The starting design was a 63-residue, three-helix minibinder modelled against a MarR family transcriptional regulator from Flavobacteriia. All structures and effects on binding described here were computed, not measured.

Target sequence: MHHSMNDVIGKIFFDLSKEYVAQVTDRLQHLDIERHYYALYLLDRAESTLTQSELSELLEVDKVAVVRLVDYLTEAGYVKRKVDDHDRRKQHVILQPKAEEVLPEIREAFSKANENLLEVLNEKDKKDFLRIAARIRDFYEENPLHRIKVNMNYKRVKV

Starting binder sequence: SVRDDFDELLEEAKGMYPFDALVDLLAIIRKYQAGKSPEIKQEVDNIAYAYFLKLGEVLRNRQ

Computed backbone of the complex, before any changes:
Amino acid sequence: MHHSMNDVIGKIFFDLSKEYVAQVTDRLQHLDIERHYYALYLLDRAESTLTQSELSELLEVDKVAVVRLVDYLTEAGYVKRKVDDHDRRKQHVILQPKAEEVLPEIREAFSKANENLLEVLNEKDKKDFLRIAARIRDFYEENPLHRIKVNMNYKRVKV
Amino acid sequence: SVRDDFDELLEEAKGMYPFDALVDLLAIIRKYQAGKSPEIKQEVDNIAYAYFLKLGEVLRNRQ
């Protein structure tokens, strides 16, 4: 029973996703936020300040969602908004000192999760796994017409 | 209940980056597995897998 390895690819991804997320979040559980670590990570990596629109594009969420995300981080004291000097419709998202104090931990959590997830593999197999996975990912990013369409059978609430 | 929490996550997922949605999914799994027998942990895991698939559909088809 515990030897049932009839795992479809979806179950493998589920199990690996749980482990990766746990590797990151377990290292960060002392923080006073429970989500949006990746948004902070992106803001830290940007060479210049990001606008909410740029952050929305990078996160692939709509503008309403990025407003909620930035509100959450602002309330927690990690960021603030600054209206652009030349275009009042642009709002920059500025990391605050509180964020800069924890960003080394956030970077380390992602770095360690990346290392630890695959530590059971020798170096050759790690490289092969990453190369093969990237090939599959890149195919679907570059060829969206080859994607399988999913037919959903539940009603959608109109906007 | 575990299904109620997952249903709420699906509703909110339209505005989430996929990593953050997975953080919430894991938190729900852990909430309902804490201190439970292996049989109950497996049941929670099976339910969570079904919602993981639904979450993937929600995140891909966001408007």

The binder's second and third helices lay along a helix near the target's N terminus. From helix 2, F19 nestled among target Y20, V21, V24 and F110, while binder L22, V23 and L26 surrounded target V21. Binder I29, A48, Y49 and F52 gathered around target F14. Salt bridges flanked this hydrophobic surface, joining binder D24 to target R35, binder R30 to target D26, and binder D45 to target K11 and K18.

## Design 1: L22F/R62Y

Binder L22, in helix 2, had rested on target V21, and the loop residue R62 had hydrogen-bonded to the backbone of target E60. With L22F/R62Y installed, the binder was predicted to be far inferior. It could not be placed reliably on the target, and neither mutation could be blamed separately. The starting design remained the current lead.

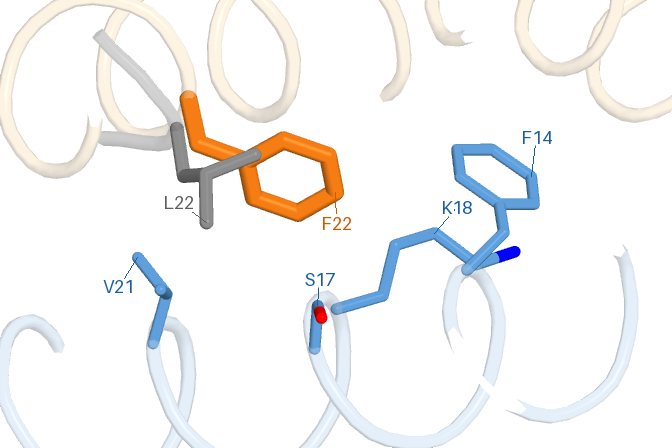
L22F near target F14, S17, K18 and V21, with the old side chain gray, the new one orange and target residues blue. In every panel, a dashed line is a polar contact in that particular model; the discussion ignores those that don't recur across predictions.

## Design 2: A50Q

Binder A50, in helix 3, had no consistent partner on the target. Predicted binding under A50Q was preserved. Glutamine found no lasting contact either, which probably explained the tolerance, and the mutation was not kept.

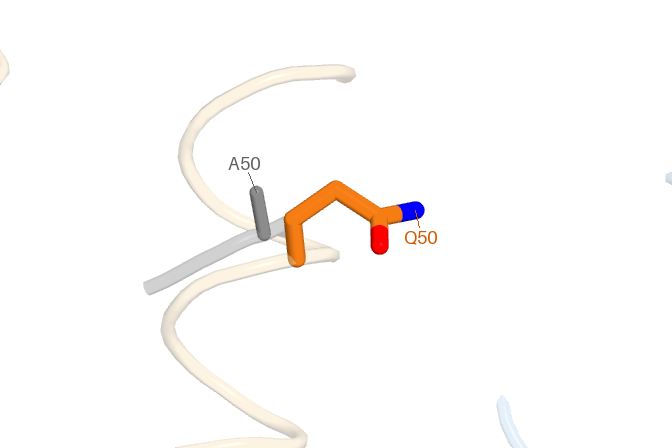
A50Q, with no target residue near enough to be drawn.

## Design 3: L26A

Binder L26, in helix 2, had covered target V21 and A22. With L26A, the modelled association seemed to deteriorate sharply. Alanine only grazed V21, suggesting that leucine's longer side chain was needed to bury this nonpolar patch. Leucine was retained.

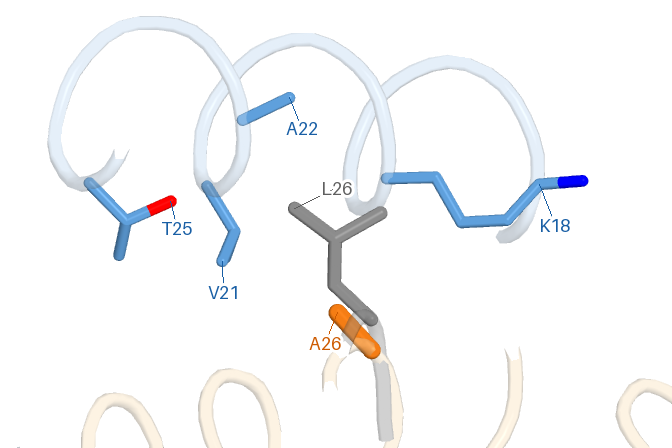
L26A near target K18, V21, A22 and T25.

## Design 4: R3Y

Binder R3, in helix 1, had made no persistent contact. The predicted grip of the R3Y variant on the target tightened. Tyrosine lay against target R156 and hydrogen-bonded to the backbone of target V157. Binder D7 also gained a salt bridge to R156, and binder V2 and V44 met target V159. Exchanging a positive charge for an aromatic ring plausibly let the target's basic C-terminal tail settle on the binder. This variant became the current lead.

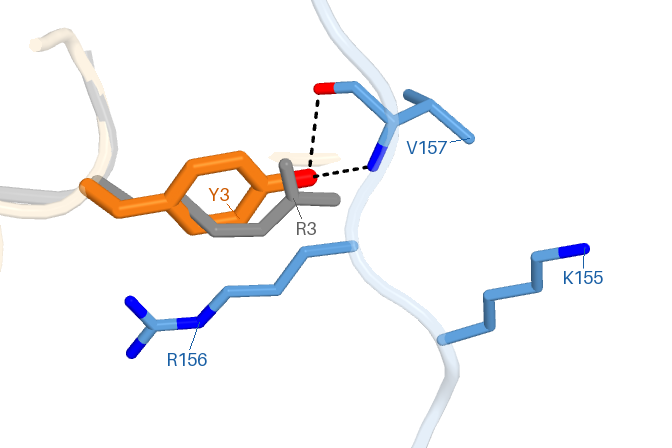
R3Y near target K155, R156 and V157, with the old binder superposed on the new pose.

## Design 5: R30Y

Binder R30, in helix 2, had formed a salt bridge with target D26. With R30Y installed, the design was expected to be a much poorer binder. No dependable pose emerged, so the cause could only be inferred: tyrosine lacked the positive charge that had complemented the aspartate. The mutation was discarded.

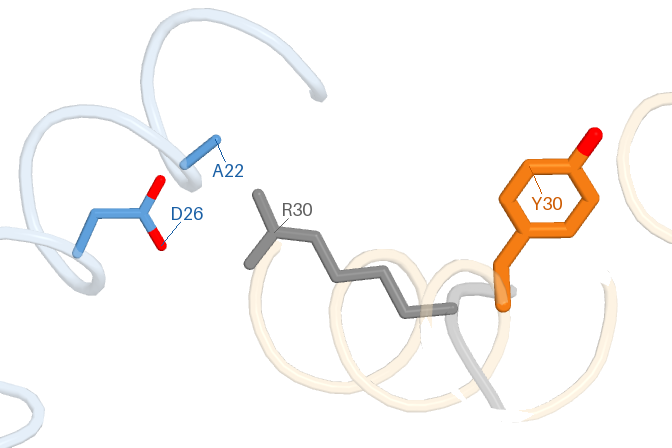
R30Y near target A22 and D26, with the variant superposed on the earlier design's pose.

## Design 6: D45N

Binder D45, in helix 3, had bridged target K11 and K18 while lying near the like charge of target D15. Computed binding under D45N was impaired. Asparagine offered only a hydrogen bond to K18. Elsewhere, binder V23 and D24 gained packing on target R35, and binder Y51 lost target M152. The salt bridges apparently outweighed any repulsion from D15, and aspartate stayed.

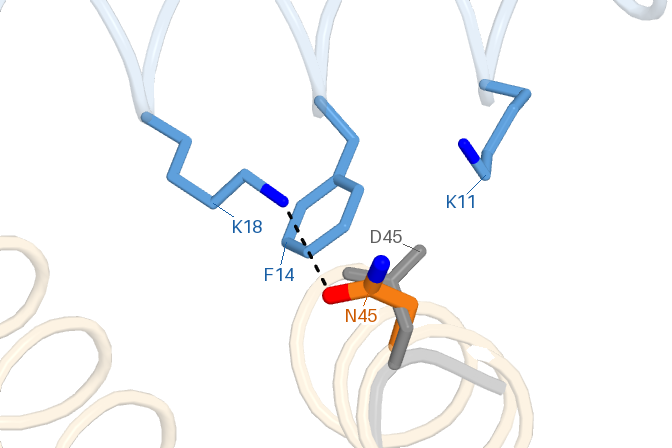
D45N near target K11, F14 and K18.

## Design 7: R60D

In the current lead, binder R60 of helix 3 had only brushed target P144, L145 and I148. With R60D, the predicted association seemed to deteriorate. Aspartate did form a salt bridge with target R147, so the contacts did not explain the loss. The mutation was dropped.

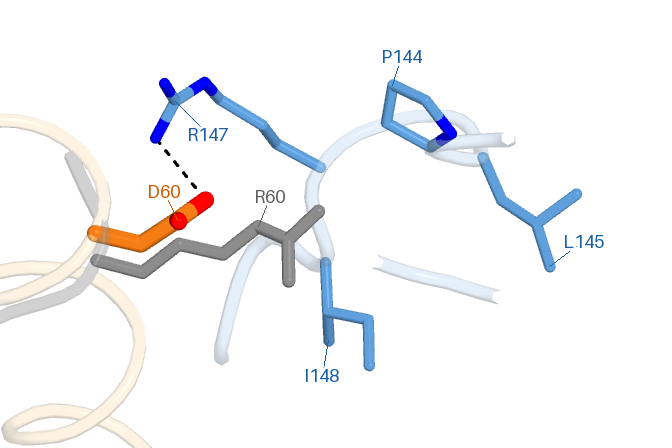
R60D near target P144, L145, R147 and I148.

## Design 8: Y17D

Binder Y17, in the loop before helix 2, had leaned on target Y38 and L59. The modelled grip of the Y17D variant tightened. Aspartate still touched L59, while binder F19 now reached target Y38. Removing the bulky ring may have let F19 sit more fully among its hydrophobic partners. R3Y/Y17D became the current lead.

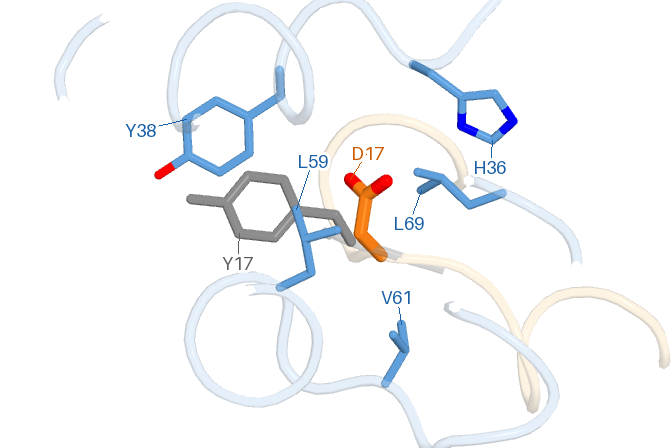
Y17D near target H36, Y38, L59, V61 and L69.

## Design 9: A50Q

In the new lead, binder A50 had lain against target M152. With A50Q installed, the binder was predicted to be about equivalent. Glutamine contacted target Y154 instead, apparently an even exchange, and the current lead was unchanged.

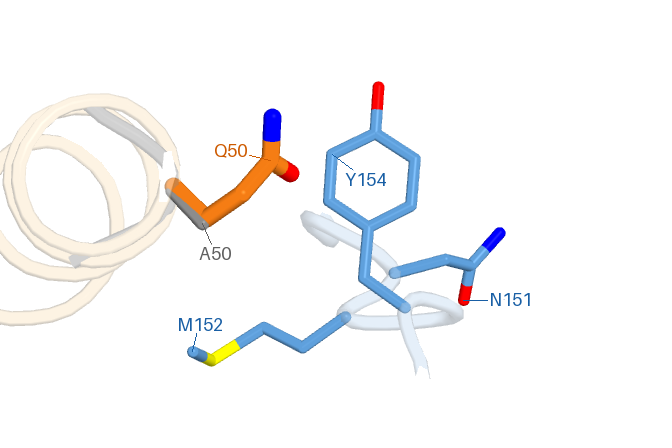
A50Q near target N151, M152 and Y154.

## Design 10: Y49W

Binder Y49, in helix 3, had covered target G10, K11 and F14 and hydrogen-bonded to the K11 backbone. Predicted binding under Y49W was severely impaired. Tryptophan touched the same residues but lacked the hydrogen bond, while binder A48 and F52 lost target F14 and F13, respectively. The larger ring probably disturbed a close fit between the helices. Tyrosine was retained.

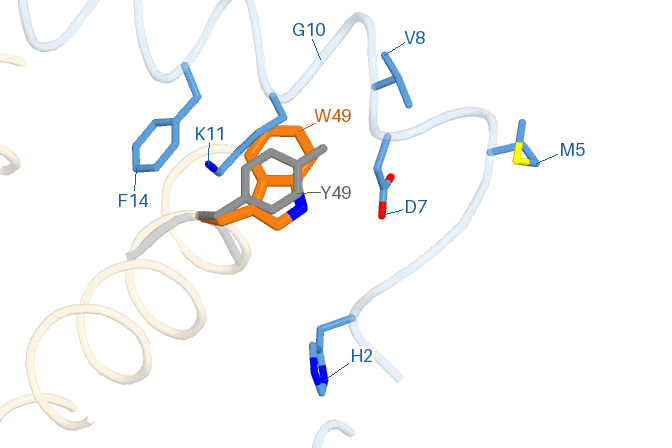
Y49W amid target residues including G10, K11 and F14.

## Design 11: A50G

This mutation removed the methyl group of binder A50, which had contacted target M152. With A50G, the computed association seemed to hold. Glycine only skimmed target M152 and Y154, implying that the methyl group contributed little. The current lead stood.

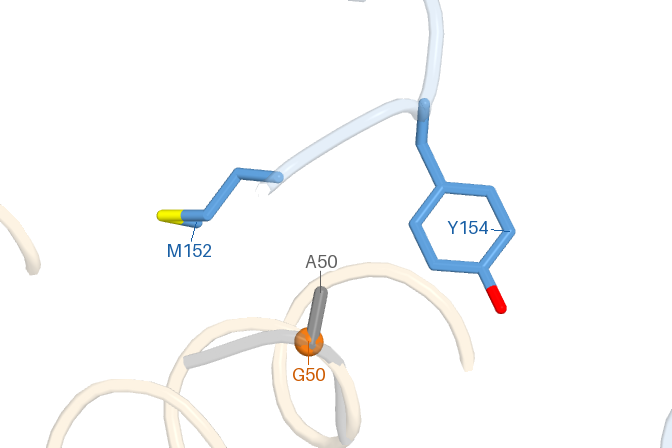
A50G near target M152 and Y154.

## Design 12: P18N

Binder P18, at the start of helix 2, had made glancing contact with target L59 and E60. The predicted grip of the P18N variant neither tightened nor loosened appreciably. Asparagine had no regular partner, consistent with a peripheral position. Binder F52 gained target S17, while binder E57 and R60 lost some contacts with the target's tail. The mutation was not carried forward.

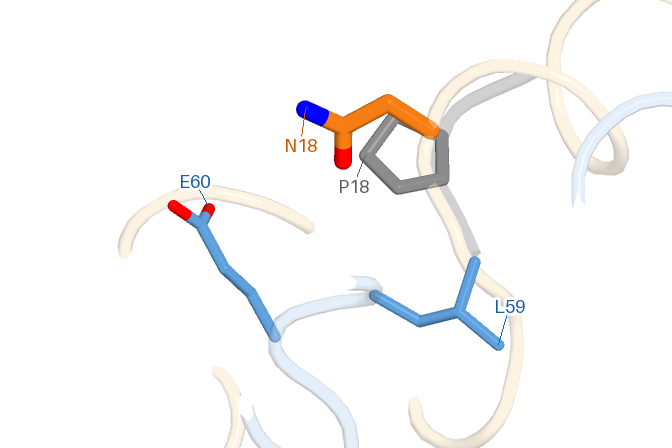
P18N near target L59 and E60.

## Design 13: D20S/A50Q

Binder D20, in helix 2, had hydrogen-bonded to the side chain and backbone of target H36, and binder A50 had touched target M152. With D20S/A50Q installed, the design was expected to bind about equally well. Serine bonded to the backbone of target R35, which binder V23 now also touched, and glutamine kept the M152 contact. One polar attachment to the loop may have substituted for another. Neither mutation was adopted here.

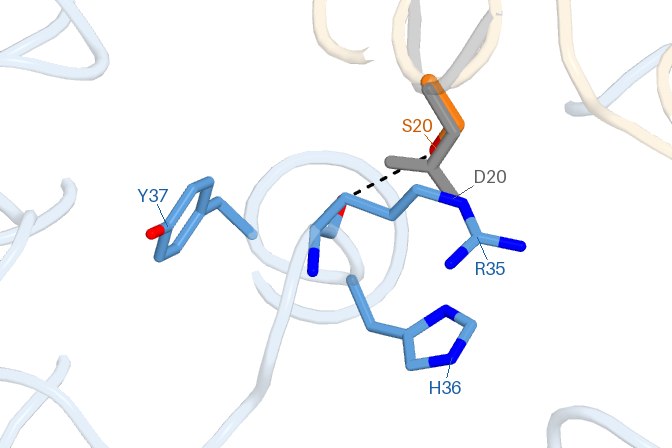
D20S near target R35, H36 and Y37.

## Design 14: D45V

Binder D45 had paired its charge with target K11 and K18. Modelled binding under D45V was greatly impaired. Valine scarcely reached target K11, F14 and K18, and binder I29 and A48 both lost their packing on F14. Lacking even the hydrogen bond available to asparagine, valine apparently unsettled the neighbouring hydrophobic cluster too. Aspartate again stayed.

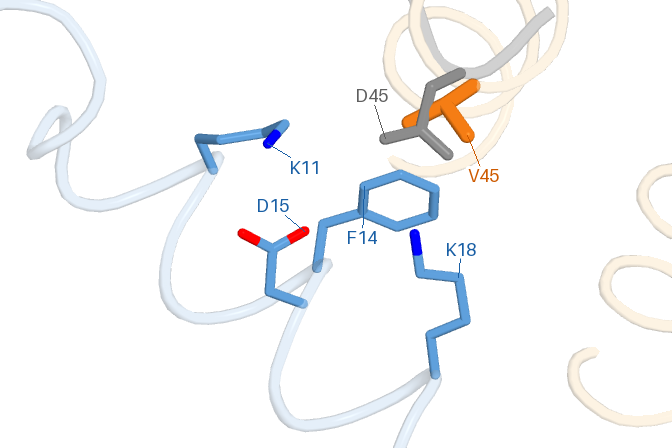
D45V near target K11, F14, D15 and K18.

## Design 15: F52S

Binder F52, in helix 3, had pressed against target F13 and F14. The computed grip of the F52S variant loosened drastically. Its placement was too uncertain for contacts to be assigned, but a small polar side chain presumably could not replace the ring in this aromatic cluster. The mutation was rejected.

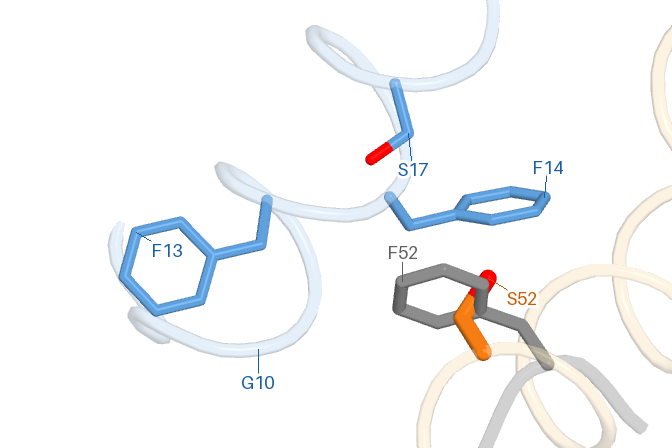
F52S near target G10, F13, F14 and S17, with the variant superposed on the earlier design's pose.

## Design 16: Y3R

Binder Y3 had engaged target R156 and the backbone of target V157. With the reversion Y3R, the predicted association seemed to deteriorate. Arginine again found no stable partner, binder D7 lost its salt bridge to R156, and binder V2 and K36 parted from target V159. This supported the inference that tyrosine helped secure the tail, and Y3 was kept.

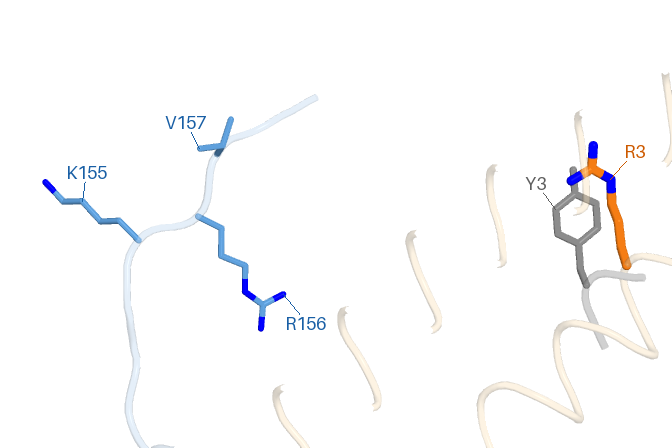
Y3R near target K155, R156 and V157.

## Design 17: P18A/A50Q

Binder P18 had lightly touched target L59 and E60, and binder A50 had rested on target M152. With P18A/A50Q installed, the binder was predicted to be superior. A18 made no sustained contact, and Q50 lay against target Y154. Because A50Q alone had been neutral in the same lead, the gain pointed to P18A, either by itself or together with Q50. The contacts offered no explanation. Since P18N had also been neutral, alanine's preference for helices may have mattered more than the removal of proline. Both mutations were carried forward.

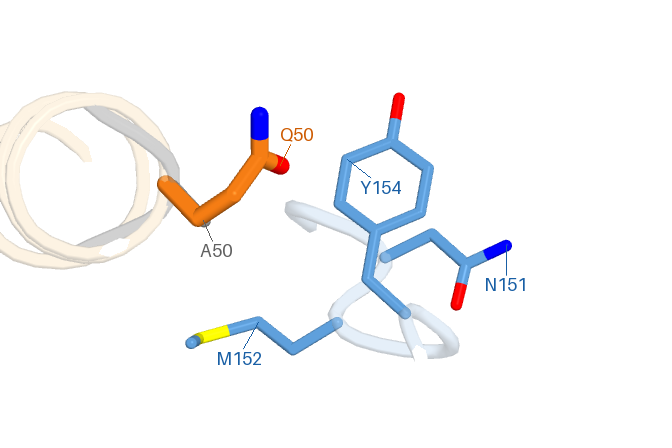
A50Q near target N151, M152 and Y154.

## The final design and the target's preferences

The best design, R3Y/Y17D/P18A/A50Q, was predicted to bind far better than the starting design, and its interface was modelled with confidence.

Final binder sequence: SVYDDFDELLEEAKGMDAFDALVDLLAIIRKYQAGKSPEIKQEVDNIAYQYFLKLGEVLRNRQ

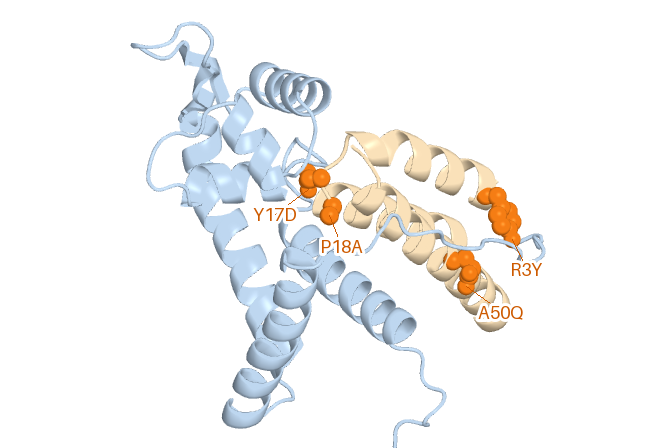
The whole final complex, with the target pale blue, the binder pale orange and side chains that differ from the start as orange spheres.

The predictions favored a closely fitted hydrophobic face along the target's N-terminal helix: a leucine-sized side chain at binder position 26 over target V21 and A22, an aromatic ring at 52 against target F13 and F14, and a hydrogen-bonding tyrosine at 49. Around that face they favored complementary charges, with arginine at binder position 30 opposite target D26 and aspartate at 45 between target K11 and K18.

The predicted gains came at the margins, from tyrosine at binder position 3 to engage the target's tail, the smaller aspartate at 17 near binder F19, and alanine at 18 in company with Q50. Position 50 by itself tolerated glycine, alanine or glutamine. The models disfavored shrinking the binder's hydrophobic anchors, enlarging Y49, neutralizing R30 or D45, and combining L22F with R62Y. They also disfavored R60D, a reminder that a new salt bridge need not improve predicted binding.